# A minibinder against a bacterial PIN domain-containing protein

The target is a bacterial PIN domain-containing protein.

Target sequence: MAPKAVRIFLDSNVILSGFISDRGAPRILLDLLSLDLPFLKSLTGRYNIMEIERNLTKKMPGCIPIYKRYLPKLNLEIIALPSGDEIKKYAGTTADKDIPVLVSALKGNADFLVTGDKKDFSHLKEAKIFPFKIASPSEFLAVIPDILKGG

Starting binder: EPTFAKILKQIFEVLFEEIMAEFGAGDDEFIEELEELWAEIEEMGDDDDNEEAAVEAFRKLARAYRKARRKARRR

Predicted starting complex, target first:
């Protein structure tokens, strides 16, 4: 019987960084996830997609068509926007802008939240408020060999 | 703390084993391609000077895997 896939929620900055630059850990992670390996499942939130599209529209509007062709290759499960009530449960725990990302990862049953701004979430790791681990792209890549051995 | 090059080499080795387990009894041309990539990784050092080469090897392996999966699904 195959083990459950590890569920990896990608923060907006990881997807954006991997799309823009063909170098570095974010792009390598996205390339790996595009292979649709059975032990990994990639997630992001509708909130995150909206944030990426706002960023591209403002800074690089000519890239929108290319981005829209690229996104499906990542095999992402898209987690619906959290409700107002879901957001309210976490008011005051961190910056308001980060709550939709954290709640989306929770709703998606993520094992990992992968983010380029790990320092913005470091206090949550100590408080153990959320069940998922928080890692940078490079930190997560370092865990992959162990995930495969366990599978 | 491992370098990024070392992390990529470890991922390459694990992915290579997965690919060989899934497709290793098939296409001789594909197997030769994979063995060449493995030889590149084996000769490669772990330091930061090897990062670009490790990235390129990983991408070649990923392309080979996608091609093999597409071919297998068409059967």
């Amino acid at each position: 019987m195959a083990p459950k896939a590890v569920r990896i929620f990608l923060d907006s900055n990881v997807i954006l960084s991997g799309f823009i630059s063909d170098r570095g850990a974010p792009r390598i992670l996205l390339d790996l996830l595009s292979l649709d390996l059975p032990f990994l499942k990639s997630l992001t939130g509708r909130y995150n997609i909206m944030e990426i599209e706002r960023n591209l529209t403002k800074k690089m509007p000519g890239c929108i068509p290319i981005y829209k062709r690229y996104l499906p290759k990542l095999n992402l499960e898209i987690i619906a926007l959290p409700s107002g009530d879901e957001i309210k449960k976490y008011a005051g725990t961190t910056a308001d802008k980060d709550i939709p990302v954290l709640v989306s990862a929770l709703k998606g049953n993520a094992d990992f939240l992968v983010t380029g701004d790990k320092k913005d979430f470091s206090h949550l790791k100590e408080a153990k408020i959320f069940p998922f681990k928080i890692a940078s792209p490079s930190e997560f890549l370092a865990v992959i060999p162990d995930i495969l051995k366990g599978g | 703390e491992p370098t990024f090059a070392k992390i990529l080499k470890q991922i390459f080795e694990v992915l290579f084993e997965e690919i060989m387990a899934e497709f290793g009894a098939g296409d001789d041309e594909f197997i030769e391609e994979l063995e060449e990539l493995w030889a590149e990784i084996e000769e490669m050092g772990d330091d930061d000077d090897n990062e670009e080469a490790a990235v390129e090897a990983f991408r070649k392996l990923a392309r080979a895997y996608r091609k093999a999966r597409r071919k297998a699904r068409r059967r």

All structures and binding outcomes here are predictions, with no measurements behind them.

## R59L

Binder R59, in helix 3, forms a salt bridge with target D31 and a hydrogen bond to the D22 backbone, while lying near the like-charged R27. The swap is expected to hurt. Leucine only grazes target R23 and D31, suggesting that arginine's polar bonds outweigh any repulsion. The starting binder remains the working design, against which variants are compared.

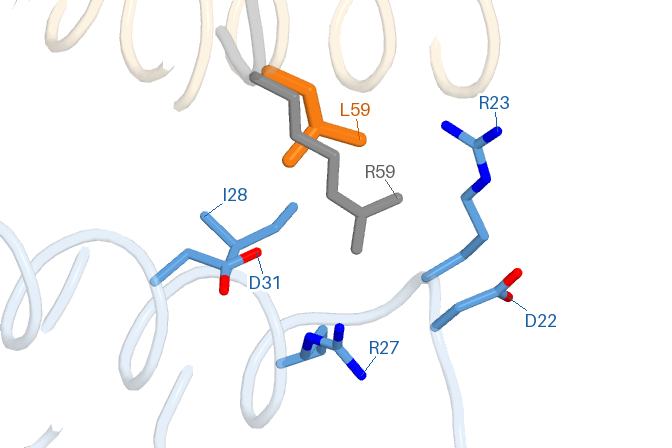
R59L beside target D22, R23, R27, I28 and D31, with the old side chain gray, the new orange and target residues blue. Throughout, dashed lines are the polar contacts of just the one model drawn; the text goes by what most predictions agree on, which may be fewer bonds.

## I11S

In helix 1, binder I11 rests against target L141, I144 and P145. The predicted effect of serine is negative. The variant cannot be placed reliably, perhaps because a small polar residue suits this hydrophobic patch poorly.

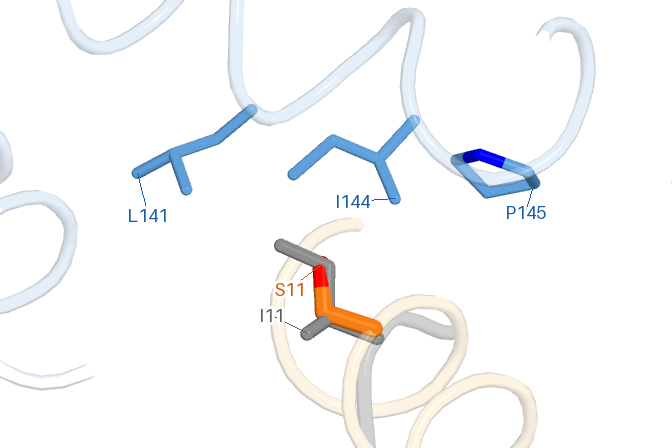
I11S with target L141, I144 and P145.

## V14I

Binder V14 meets target P145 and L148. Isoleucine is expected to make little difference. It keeps the same partners, so its extra carbon apparently adds little.

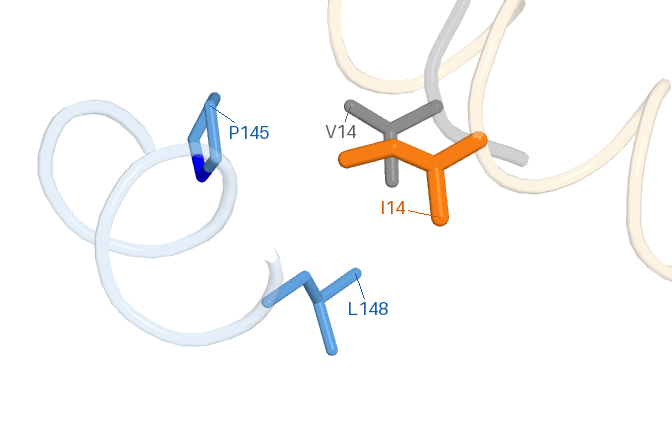
V14I beside target P145 and L148.

## E52N

Binder E52, in helix 3, forms a salt bridge with target R23. The predicted effect is neutral. Asparagine only brushes R23, which suggests that the bridge is dispensable.

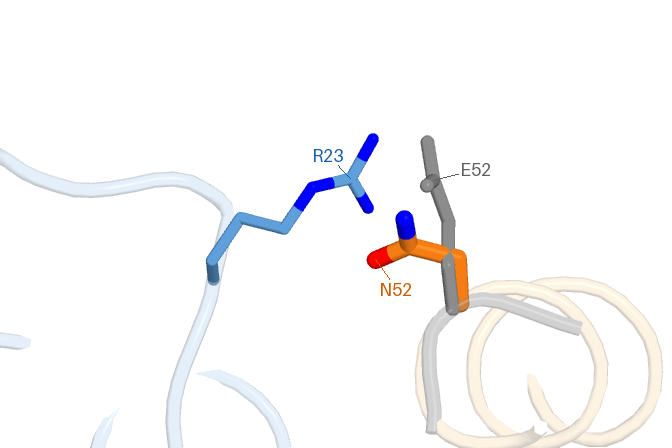
E52N with target R23.

## I7F

Binder I7 sits in helix 1 against target L141 and A142. This variant is expected to be a much weaker binder. No dependable bound arrangement emerges, possibly because the rigid ring needs more room than the site offers.

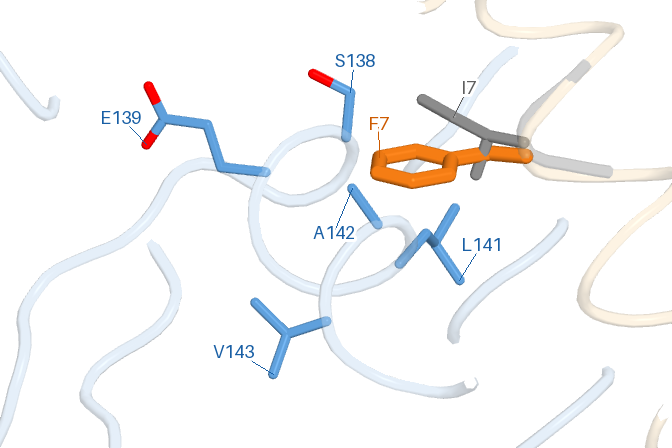
I7F, laid onto the earlier design's pose, near target S138, L141 and A142.

## Q10G

Binder Q10, in helix 1, makes only glancing contact with target P145. The swap is expected to help, and it enters the working design. Glycine's contact is similarly marginal. Elsewhere, binder I11 gains target L32, while binder F4 loses target L141 and binder E52 loses its salt bridge. A small repositioning is plausible, but these contacts do not clearly explain the gain.

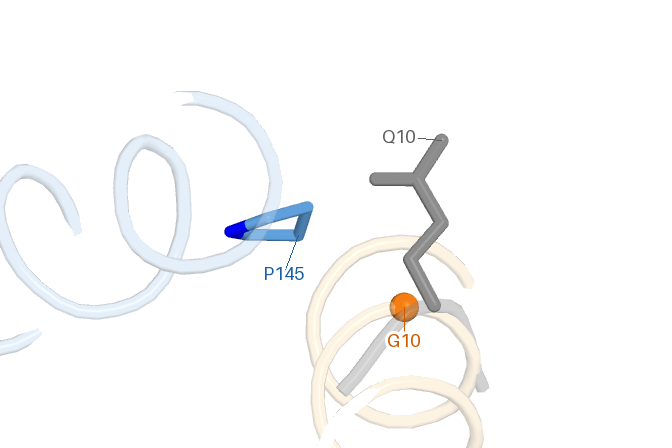
Q10G beside target P145.

## F58Y

From helix 3, binder F58 presses against target I28, D31 and L32. Adding a hydroxyl is expected to hurt. Tyrosine still lies against I28 and hydrogen-bonds to the target backbone at I28 and L32, but those bonds may not repay the cost of burying a polar group.

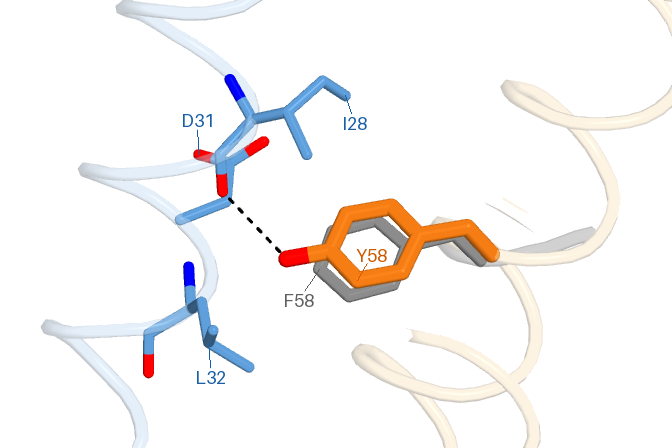
F58Y with target I28, D31 and L32.

## Y65N

Further along helix 3, binder Y65 covers target L35 and L37. The predicted effect is strongly negative. The variant's placement becomes uncertain, probably because short, polar asparagine cannot replace a broad ring over these leucines.

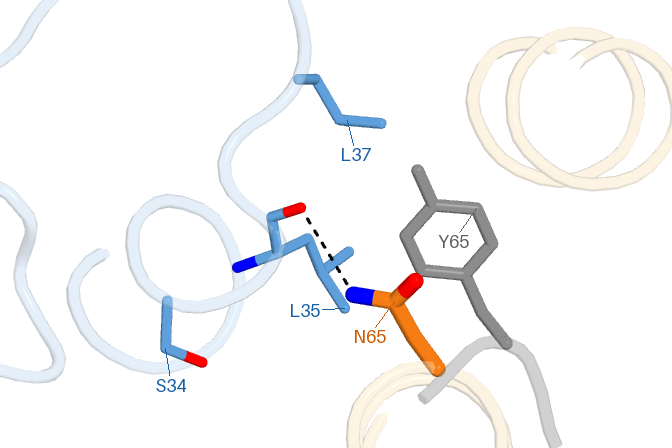
Y65N near target S34, L35 and L37.

## F4S

Early in helix 1, binder F4 contacts target G24, A25 and I28. The serine variant is expected to be a weaker binder. S4 has no lasting contact, and the lost nonpolar surface seems to outweigh new contacts from binder E1 to target S138 and binder I11 to target P145.

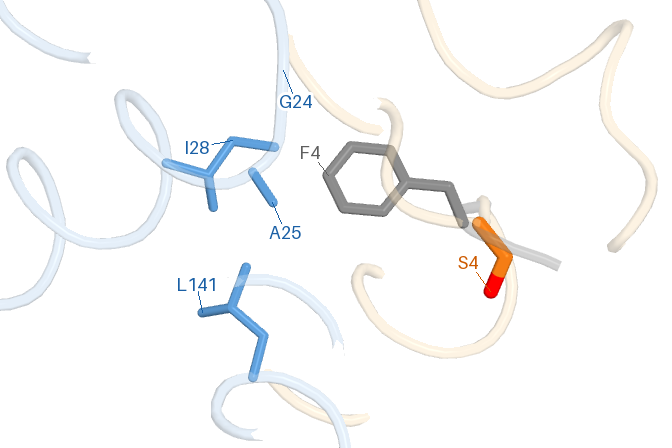
F4S with target G24, A25, I28 and L141.

## R66K

Binder R66 hydrogen-bonds to target S34 and leans on L35. Predicted binding is essentially unchanged. Lysine keeps only the L35 contact, while binder F4 regains target L141, so the hydrogen bond appears minor or compensated.

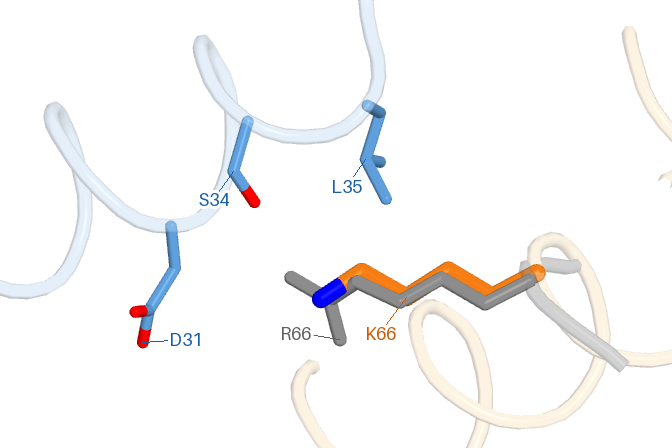
R66K beside target D31, S34 and L35.

## L15F

Binder L15, in helix 1, nestles against target L35 and L37. The swap is expected to hurt considerably. Phenylalanine meets target L37 and F39, and binder V14 reaches target K149, but binder L8 loses target I28 and binder I11 loses target L32 and L141. The ring may lever the helix out of position.

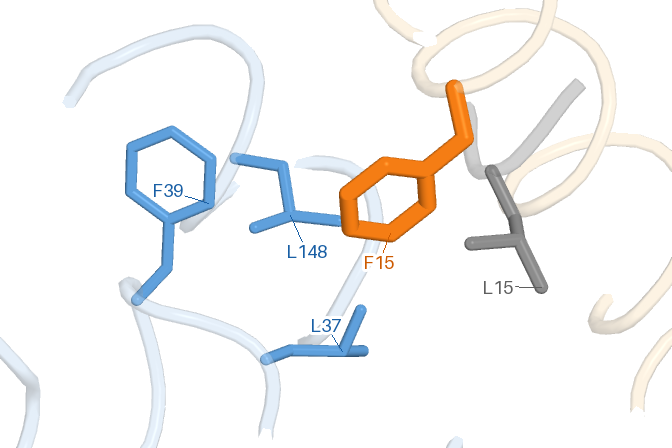
L15F, with the old binder laid onto the new pose, near target L37, F39 and L148.

## F58V

Valine replaces the binder ring that contacts target I28, D31 and L32. The predicted effect is negative. V58 scarcely reaches L32, although binder F4 regains target L141. Together with F58Y, this suggests that the position needs both bulk and nonpolar character.

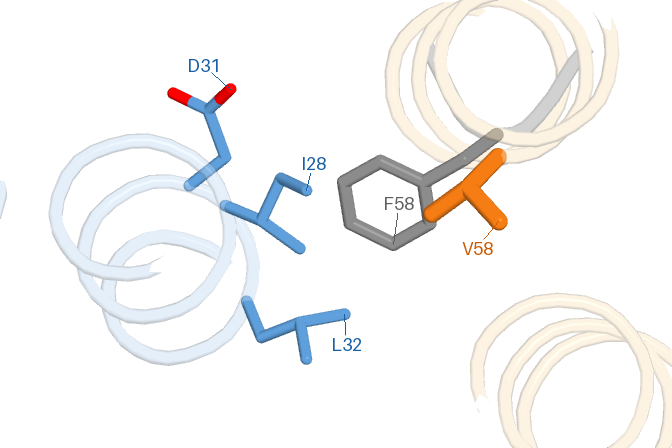
F58V with target I28, D31 and L32.

## R69M

Binder R69 donates a hydrogen bond to the backbone of target L35. The variant is expected to bind about as well as the working design. Methionine makes no persistent contact, implying that this bond contributes little.

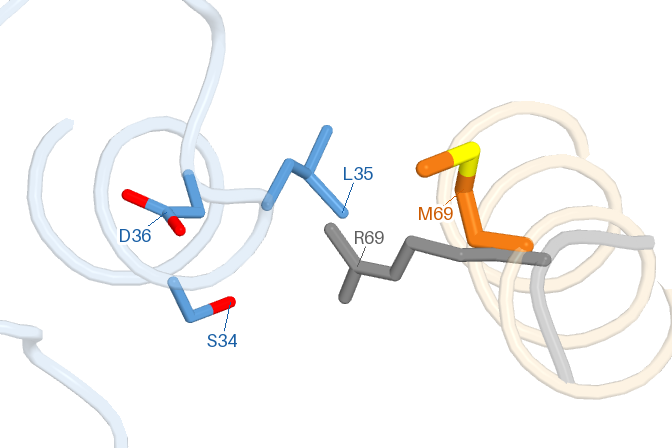
R69M near target S34, L35 and D36.

## E13Q

Binder E13, in helix 1, has no stable partner on the target. Removing its charge is expected neither to help nor to hurt. Glutamine also stays unengaged, which probably explains the indifference.

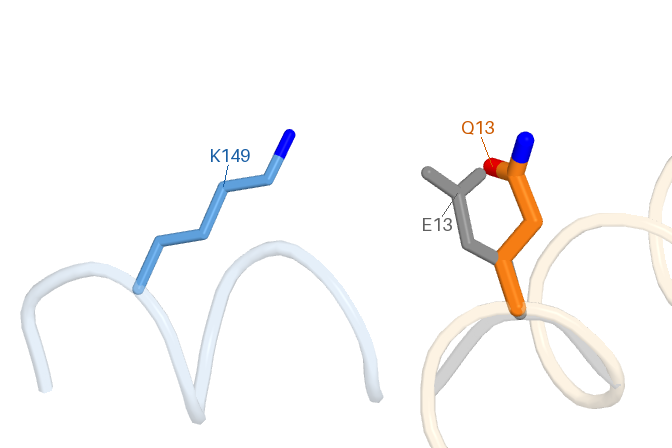
E13Q with target K149.

## F4M

Methionine replaces the binder ring lying against target G24, A25 and I28. The predicted effect is negligible. M4 contacts target A25, I28, S138 and L141, amid mixed gains and losses elsewhere. Given the serine result, the position seems to need a sizeable hydrophobic residue, though not necessarily an aromatic one.

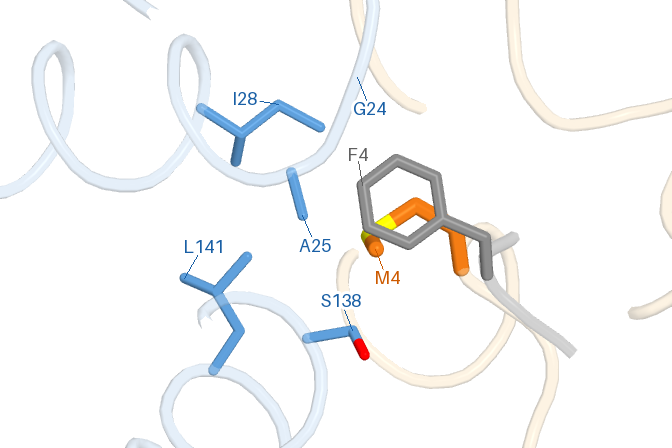
F4M beside target G24, A25, I28, S138 and L141.

## I7W

Binder I7, still against target L141 and A142, becomes tryptophan. A far weaker binder is expected. W7 keeps those partners, adds target I28 and P145, and hydrogen-bonds to the L141 backbone. Despite further gains elsewhere, binder F4 loses target G24 and A25, and binder L8 loses target I28. As with I7F, excess bulk is the likely problem, here apparently displacing neighbours.

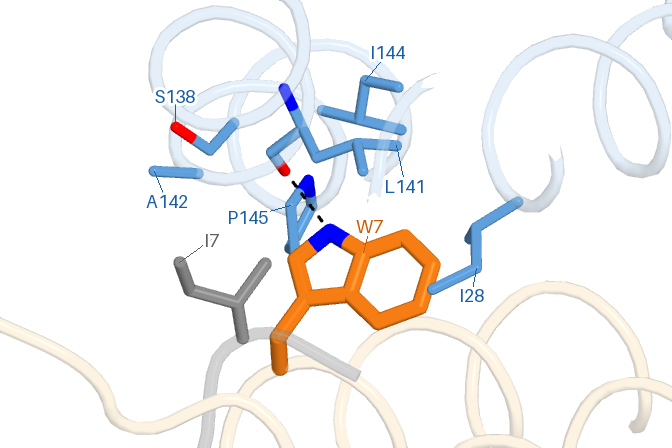
I7W with target I28, L141, A142 and P145.

## I11V

In the working design, I11 touches target L32, L141 and I144. The predicted effect of valine is positive, and the swap is carried forward with Q10G. V11 retains L32 and L141 and gains no partner, so the contacts alone do not explain the benefit. Valine may ease crowding while preserving the hydrophobic character that serine lacks.

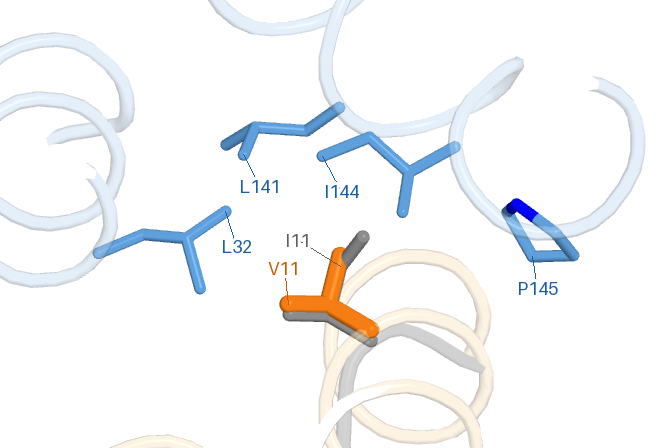
I11V beside target L32, L141, I144 and P145.

## E18Y

Binder E18, in helix 1, lies against target F39. The variant is expected to be a stronger binder and becomes the working design. Tyrosine settles on target L37 and P38, a nonpolar loop surface that probably suits a ring better than a carboxylate. This seems to outweigh binder V11 losing target L32 and binder V14 losing target F39 and I144.

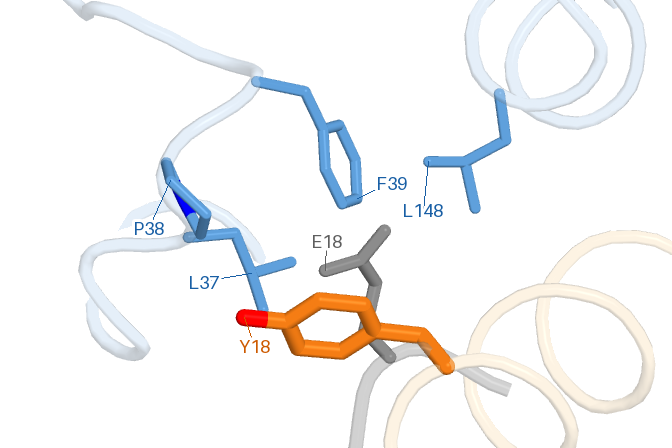
E18Y with target L37, P38, F39 and L148.

## A62F

Binder A62, in helix 3, sets its methyl group against target L35. Enlarging it is expected to hurt. Phenylalanine reaches target D31, L32 and L35, but binder F58 loses L32, suggesting that the rings compete for space.

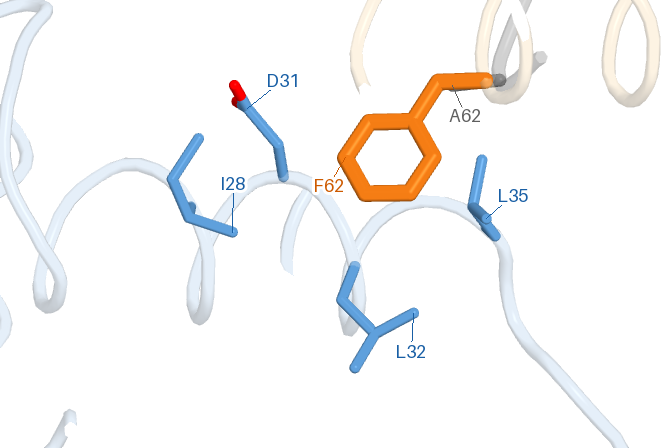
A62F near target I28, D31, L32 and L35.

## Q10G/I11V/E18Y

The best design overall carries Q10G/I11V/E18Y. Its interface is modelled with confidence, and it is expected to be a much stronger binder than the starting design.

Final binder: EPTFAKILKGVFEVLFEYIMAEFGAGDDEFIEELEELWAEIEEMGDDDDNEEAAVEAFRKLARAYRKARRKARRR

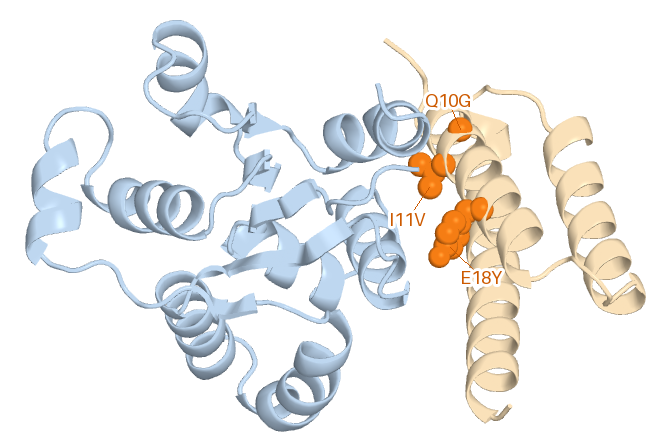
The final complex, with the target pale blue, the binder pale orange and the Q10G/I11V/E18Y side chains as orange spheres.

## What this target wants from a binder

The predictions favor a closely fitted hydrophobic face built from helices 1 and 3. On helix 1, binder position 4 prefers a large nonpolar residue, phenylalanine or methionine, against target A25 and I28, with binder L8 also covering I28. Binder positions 7, 11 and 14 suit compact aliphatic residues along the target helix from L141 to L148: isoleucine at 7, valine at 11 and either at 14. Leucine at 15 and tyrosine at 18 cover the region around target L37. Glycine is favored over glutamine at 10, for unclear reasons.

On helix 3, the predictions favor phenylalanine at 58 against target I28 and L32, a small residue at 62 against L35, and tyrosine at 65 over L35 and L37. Binder R59, paired with target D31, is worth keeping, whereas the polar bonds of binder E52, R66 and R69 each appear dispensable.

The swaps to avoid, by these predictions, put aromatic bulk at binder positions 7, 15 or 62, put small polar residues at 4, 11 or 65, or shrink or hydroxylate F58. New contacts at one position are not expected to help if they unseat the packing around it.